The starting design was a 117-residue nanobody set against a largely helical face of the archaeal UPF0147 protein ENO35_04000. All structures and effects on binding described here came from computation rather than measurement.

Target sequence: MSKAEEELRAVIEVFDDLIGDQSIPRNLRKVITETKEKLMSKKDSLDLRIASAIFALEDLVNDPSLPIHARSSIFTIIGKLESISSSLS

Starting nanobody: QVQLQESGGGLVQAGGSLRLSCKASGITLSSFSTTWYRQAPGKERELVALINTIGRTFTVDSVKGRFTISRDNVQNTVYLEMNNLKPEDTAVYYCNAELLSAGLEYWGQGTQVTVSS

Modelled complex:
Amino acid sequence: MSKAEEELRAVIEVFDDLIGDQSIPRNLRKVITETKEKLMSKKDSLDLRIASAIFALEDLVNDPSLPIHARSSIFTIIGKLESISSSLS
Amino acid sequence: QVQLQESGGGLVQAGGSLRLSCKASGITLSSFSTTWYRQAPGKERELVALINTIGRTFTVDSVKGRFTISRDNVQNTVYLEMNNLKPEDTAVYYCNAELLSAGLEYWGQGTQVTVSS
Repeated sequence: MSKAEEELRAVIEVFDDLIGDQSIPRNLRKVITETKEKLMSKKDSLDLRIASAIFALEDLVNDPSLPIHARSSIFTIIGKLESISSSLS
Repeated sequence: QVQLQESGGGLVQAGGSLRLSCKASGITLSSFSTTWYRQAPGKERELVALINTIGRTFTVDSVKGRFTISRDNVQNTVYLEMNNLKPEDTAVYYCNAELLSAGLEYWGQGTQVTVSS
């Protein structure tokens, strides 16, 4: 298993924790779920999937309905995804 | 009623330039993530460039350095500036606006770009 695949799996675990967090409004948990699904889809190159996920999460973190603790987790995901993306170049 | 209207397509020689526009009515594009897609005959629609609500942009490798996405909030319009066009850029170009938290997604009808050698 490549280092990038290991790091992506760790990211998916944080996604799954957020998806199960009932303190996050349902419409926002749906955004998190759809973002995870697009990230895991094999239809596009990994760099495009990562960029799309980061951009969606940046939009999400600015939603005032998002609990503060979830914002921290989302920034963690963004940071991990940026690390994976930079290792691909 | 929400409408996205693409314009600026046409026939151009290889090496030429075009500027596509996606003008919105019924929504404010700065509240949406806007994506340019393209679809060549017999191929699946593919993402070309993306601008999110905070103005961060991404372009795919095949057009990197040649295409630039931007947004004009006063005109409520997203642009795709296409330079150094190549025959493989020939496609129908579509504008997509999405606000995931509200479950809203809108598509334009598309504009044809044809690049001849």

Residues are numbered sequentially along each chain, not by an antibody scheme. The binder's CDR2 supplied most of the interface. Its L50, N52, R56 and F58 gathered around target F55, while N52 and T53 hydrogen-bonded to target E58 and D59, respectively, and R56 formed salt bridges with target E58 and E82. CDR3 reached target N27 and V31. In the framework, L47 lay against target L48, and D61 sat near the similarly charged target D47. Each variant was made by mutating the best binder so far, the incumbent, and was compared with it.

Evaluating I54->H suggested poorer predicted binding. Like isoleucine, the CDR2 histidine rested on target E58, and it added a hydrogen bond to target N62. However, binder N52 lost its bond to the backbone of target F55, which may have outweighed the gain.

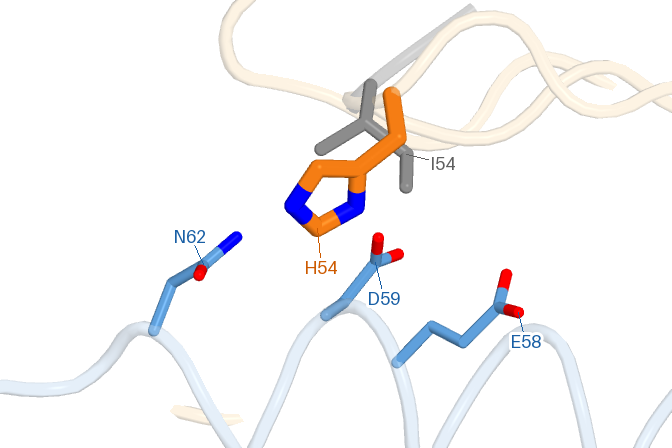
I54->H near target E58, D59 and N62, with the old side chain gray, the new one orange and target residues blue. Throughout, dashed lines are the polar contacts of just the one model drawn; the discussion ignores those that don't recur across predictions.

When introduced into this binder, N52->D greatly impaired predicted binding. Asparagine had hydrogen-bonded to target E58 and the F55 backbone, whereas the variant had no reliable pose. Aspartate cannot donate such bonds, and its charge was probably unwelcome beside target E58 and D59.

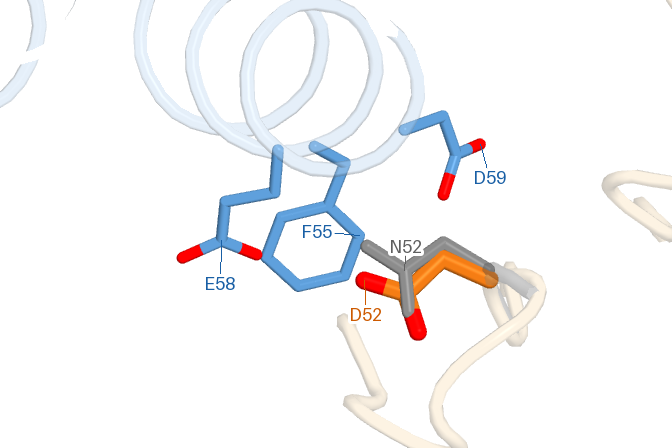
N52->D overlaid on the incumbent's pose, with target F55, E58 and D59.

T53->D likely disfavored complex formation, by a large computed margin. Threonine had held target D59 through both backbone and side-chain hydrogen bonds. The variant could not be placed with confidence, plausibly because two carboxylates would have faced each other.

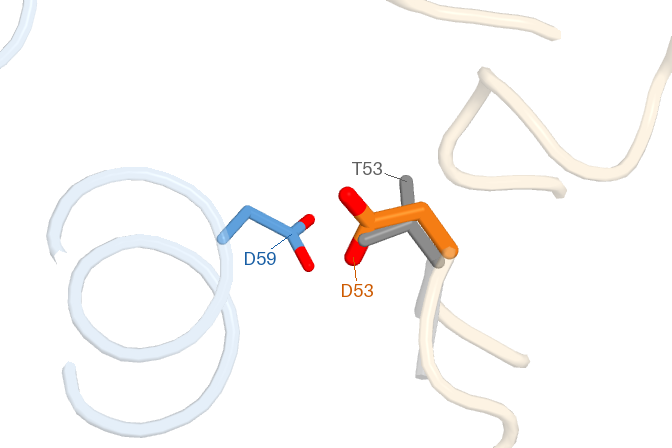
T53->D overlaid on the incumbent's pose, with target D59.

Predicted affinity for the variant combining T57->Q and S101->Y went down. T57 in CDR2 had only grazed target F55, while the backbone of S101 in CDR3 had bonded to target N27. No dependable pose emerged, and neither mutation could be blamed separately.

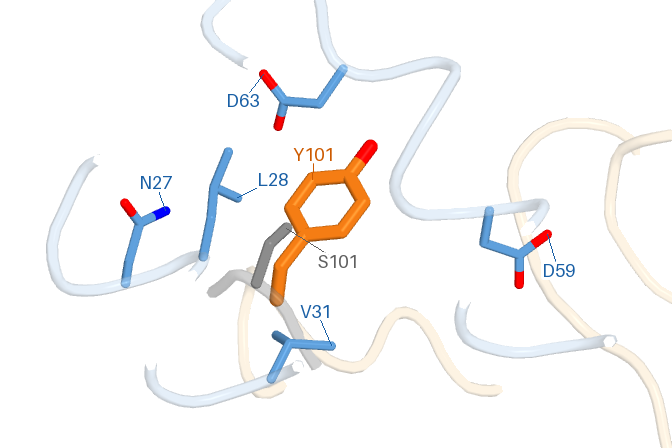
S101->Y with target N27, L28, V31, D59 and D63.

For T57->F, the prediction was an improvement, and this variant became the incumbent. Phenylalanine made only marginal contact with target F55, just as threonine had, so the contacts did not explain the gain.

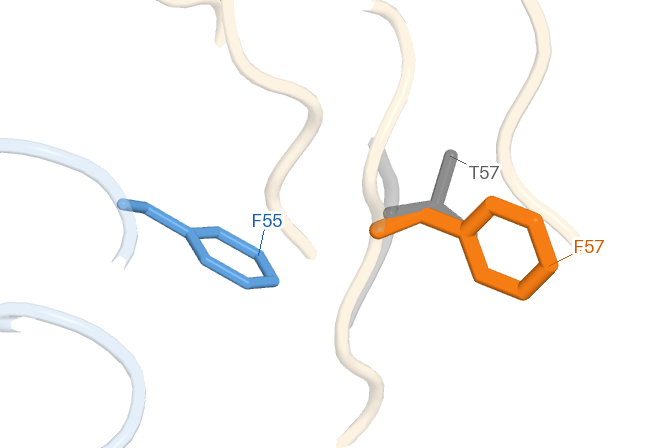
T57->F beside target F55.

Together, the S33->L, R56->Y and F57->L mutations severely compromised predicted affinity. S33 in CDR1 and F57 had been peripheral, but R56 had paired with target E58 and E82. Removing that positive charge was a plausible cause, although the combination, which lacked a reliable pose, could not establish it.

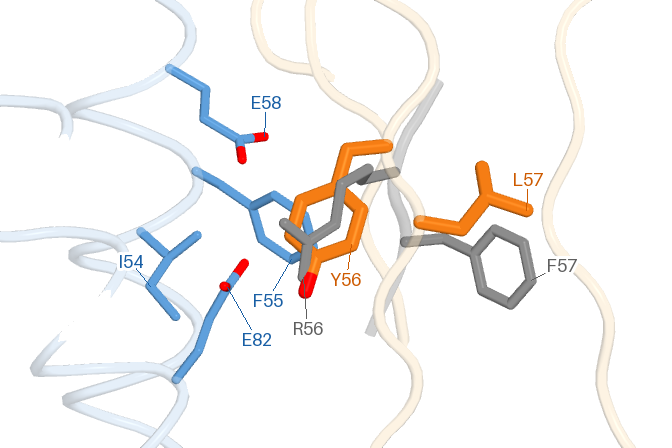
R56->Y and F57->L with target I54, F55, E58 and E82.

Modelling L50->Q suggested far poorer binding. Both side chains lay against target F55, so the contact itself survived. A polar amide was presumably a less suitable partner for the aromatic ring than leucine's hydrocarbon.

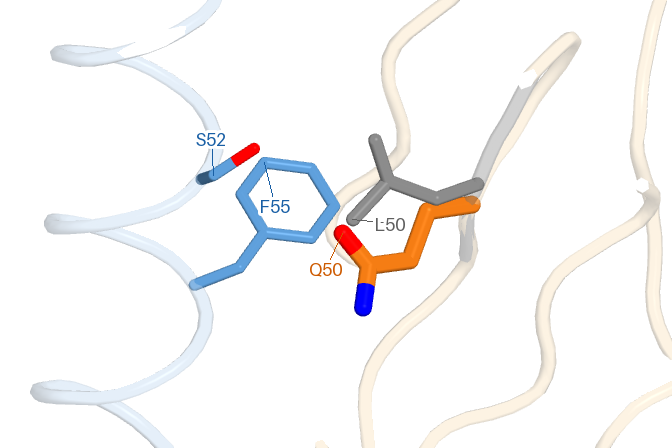
L50->Q with target S52 and F55.

When introduced together, I54->H, L100->P and S101->A improved predicted binding, and all were carried forward. H54 stayed against target E58 and hydrogen-bonded to its backbone and to target N62. In CDR3, P100 retained the contact with target V31, and A101 the backbone bond to target N27. Histidine alone had fared worse earlier, so its effect may have depended on context, or the gain may have come from CDR3, perhaps through proline stiffening the loop.

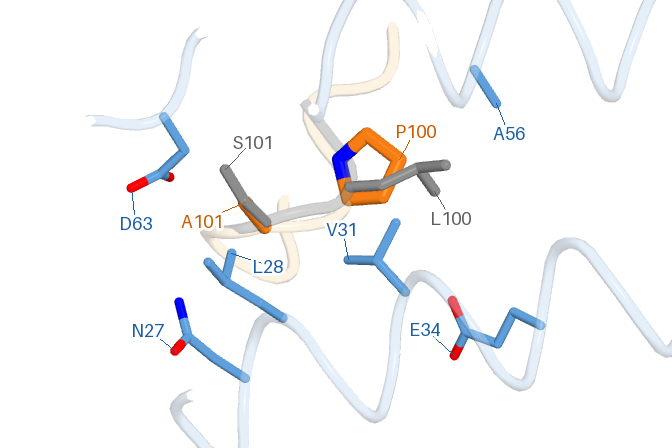
L100->P and S101->A with target residues including N27, L28 and V31.

A101->T with A102->R likely favored complex formation in the model, and this variant became the incumbent. T101 kept the backbone bond to target N27 and added packing against target L28, a contact suited to its methyl group. Binder T53 also gained a hydrogen bond to target N62. Position 102 had no lasting contact before or after, though a contribution from arginine could not be excluded.

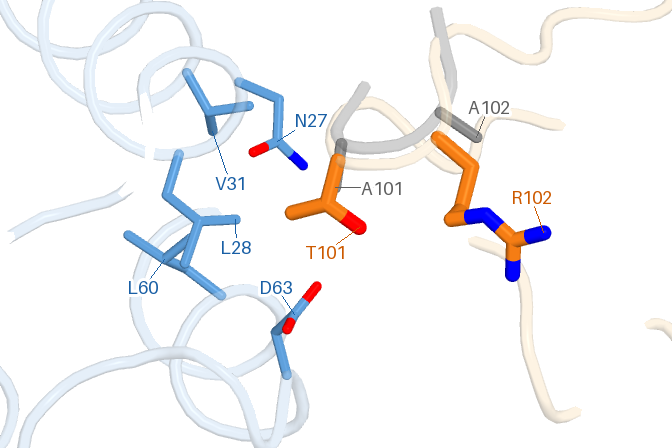
A101->T and A102->R with target N27, L28, V31, L60 and D63.

Predicted affinity for the S33->Q variant fell. Serine had skimmed target D59, and the longer glutamine added only glancing contact with target F55 and A56. Binder T101 reached target V31, but T53 lost its bond to target N62, possibly the costlier change.

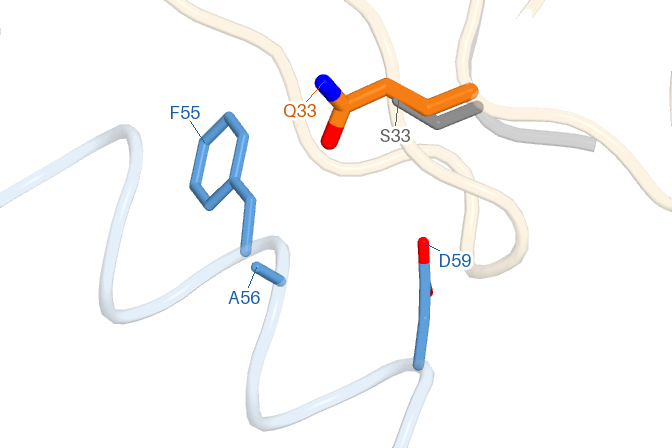
S33->Q with target F55, A56 and D59.

For T53->K with F57->Y, the computed result was a large setback. Lysine formed a salt bridge with target D59 but gave up threonine's hydrogen bonds, while Y57 remained peripheral. Binder N52 lost its bond to the target F55 backbone, along with the packing and hydrogen bond it had by then with D59. Charge pairing apparently could not replace this network.

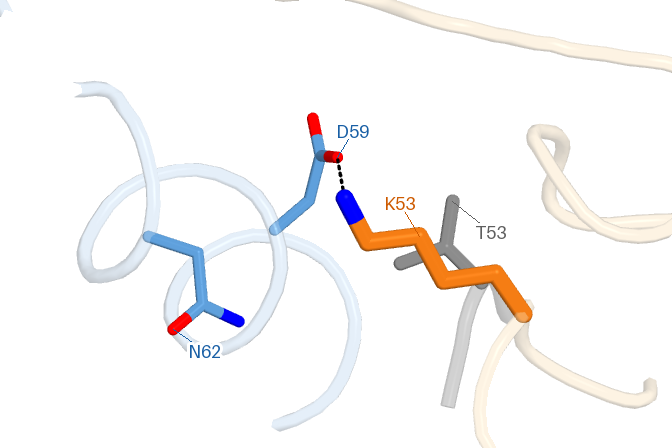
T53->K with target D59 and N62.

The F58->W mutation sharply compromised predicted affinity. At this CDR2 position, both rings contacted target D47, L48, A51 and F55. The unchanged partners offered no explanation, although the larger indole may have fitted less well.

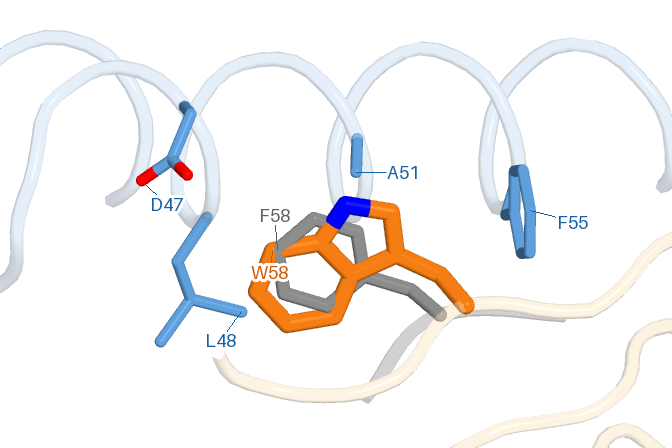
F58->W with target D47, L48, A51 and F55.

Evaluating N52->G, F58->L and T101->S together suggested much poorer predicted binding, with no trustworthy pose. The mutations removed the amide that bonded to target E58 and D59, the ring beside target F55, and a methyl group from the residue touching target L28. Any of these losses could have mattered.

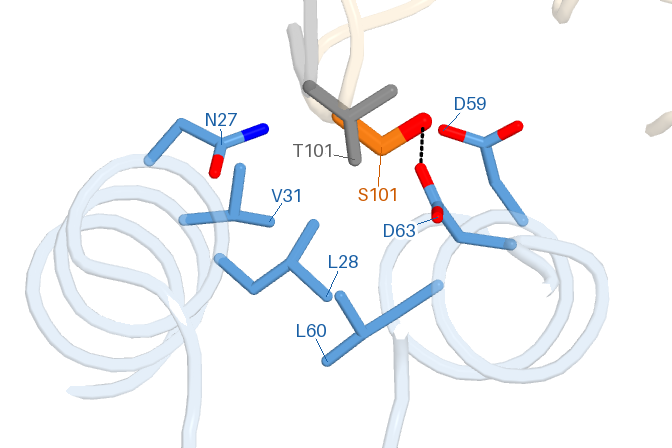
T101->S with target residues including N27, L28 and V31.

When introduced into the incumbent, L50->M and T53->Y impaired predicted binding. Methionine still met target F55, but tyrosine left target D59 to lie against E58 and N62, bonding to the E58 backbone. Binder N52 also lost its hold on target D59 and the F55 backbone. New contacts elsewhere, including a bond from binder T101 to target D63, seemingly did not compensate.

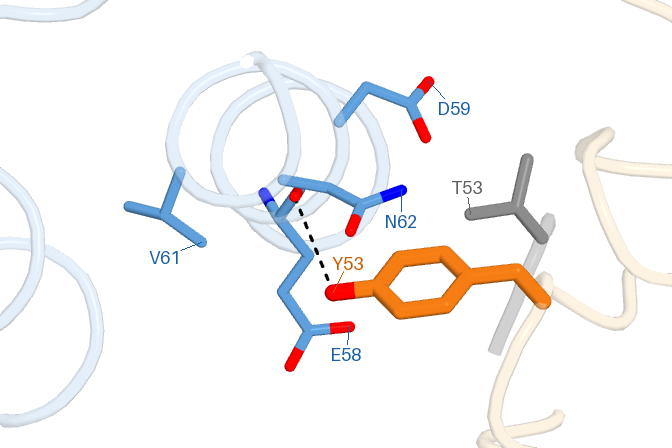
T53->Y with target E58, D59, V61 and N62.

N52->H likely disfavored complex formation, and the predicted loss was large. Histidine preserved the hydrogen bonds to target D59 and the F55 backbone, but not that to E58. Binder T53 lost its contacts with target D59, suggesting that the bulkier ring had displaced its neighbor.

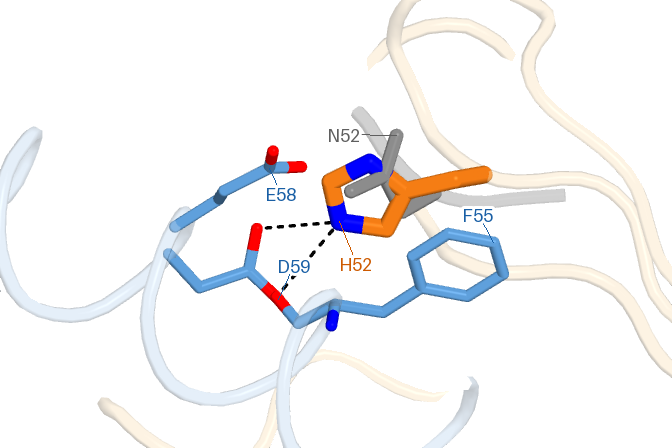
N52->H with target F55, E58 and D59.

Predicted affinity for the variant carrying L50->I and T101->H dropped steeply. Isoleucine remained against target F55, and histidine kept threonine's contacts while reaching target L60 and bonding to D63. Binder T53, however, lost its bond to target N62. That loss or isoleucine's different branching may have contributed, but the cause was not isolated.

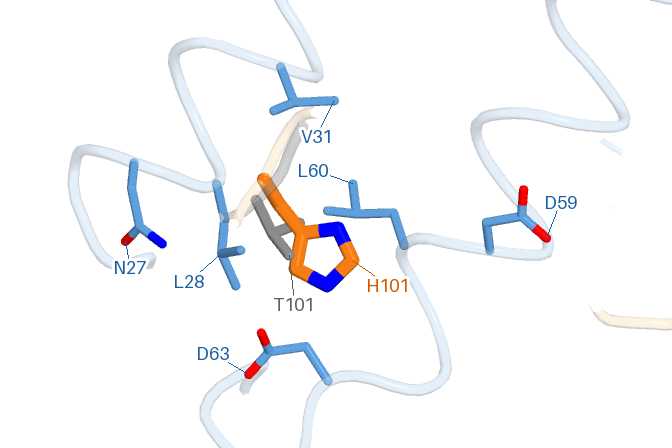
T101->H with target residues including N27, L28, L60 and D63.

Taken together, R56->Y, F57->Q and T101->I amounted to a major predicted setback. F57 had been marginal, and T101 had contacted target N27 and L28. The variant had no convincing pose, but tyrosine could not have reproduced arginine's salt bridges to target E58 and E82, again pointing tentatively to the lost charge.

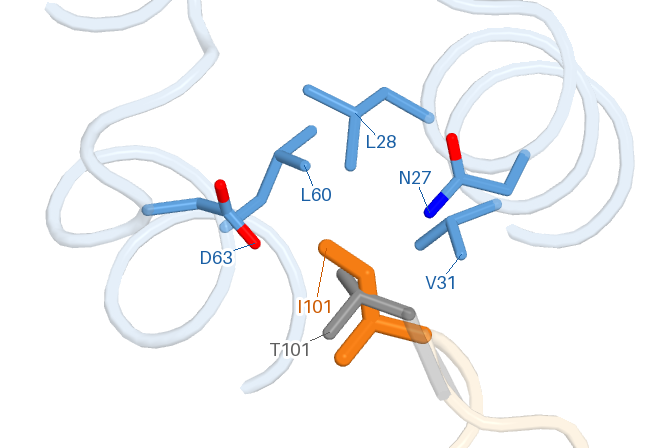
T101->I with target N27, L28, V31, L60 and D63.

The T53->L, F57->M and P100->A mutations greatly compromised modelled affinity. A100 still met target V31, and M57 stayed peripheral. Leucine kept the backbone bond and packing with target D59 but had no hydroxyl, and neither it nor binder H54 bonded to target N62. These polar losses probably outweighed a new contact between binder T101 and target L60.

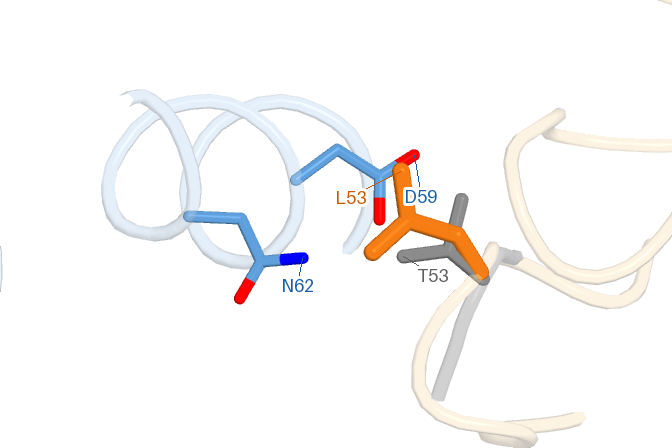
T53->L with target D59 and N62.

Modelling S33->K, F58->L and T101->Y together suggested far weaker binding and gave no reliable pose. Losing the aromatic ring against target L48, A51 and F55 may have hurt, as may the added bulk near target D59 and L28, but the effects could not be separated.

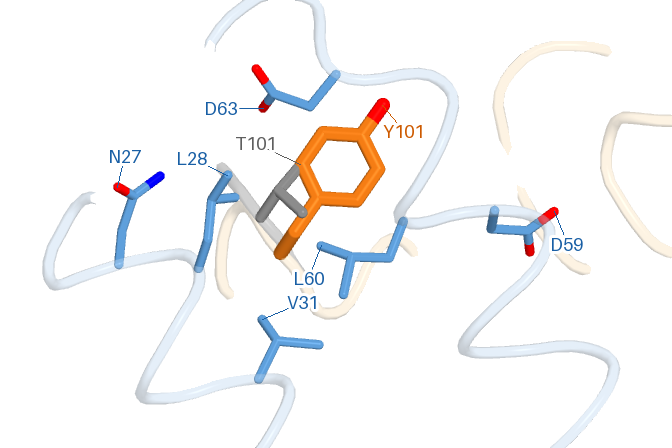
T101->Y with target residues including N27, L28 and V31.

The best design overall therefore carried I54->H, T57->F, L100->P, S101->T and A102->R. It was predicted to bind far better than the starting nanobody, and its interface was modelled with confidence.

Final nanobody: QVQLQESGGGLVQAGGSLRLSCKASGITLSSFSTTWYRQAPGKERELVALINTHGRFFTVDSVKGRFTISRDNVQNTVYLEMNNLKPEDTAVYYCNAELPTRGLEYWGQGTQVTVSS

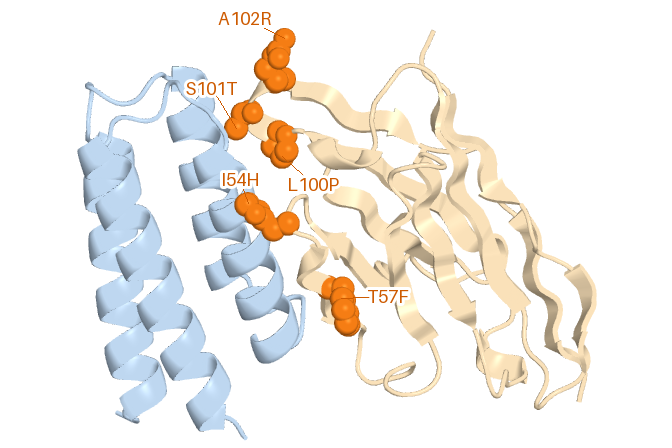
The final complex, with the target pale blue, the binder pale orange and side chains that differ from the start as orange spheres.

The predictions favored a binder that met target F55 with hydrophobic side chains and target E58, D59 and N62 with well-placed hydrogen bonds. Leucine at binder position 50 and phenylalanine at 58 served the first role, and compact asparagine at 52 and threonine at 53 the second, joined by histidine at 54 in the improved combination. Arginine at 56 complemented target E58 and E82, although it was never mutated alone. In CDR3, the preferred combination placed proline at 100 against target V31 and threonine at 101 against N27 and L28, with arginine at 102. Phenylalanine at 57 helped for no evident structural reason. The predictions argued against acidic or bulkier residues at 52 and 53, a polar amide at 50, a larger or smaller side chain at 58, and longer ones at 33. Additional contacts were generally not favored when they came at the expense of the hydrogen bonds made by binder N52 and T53.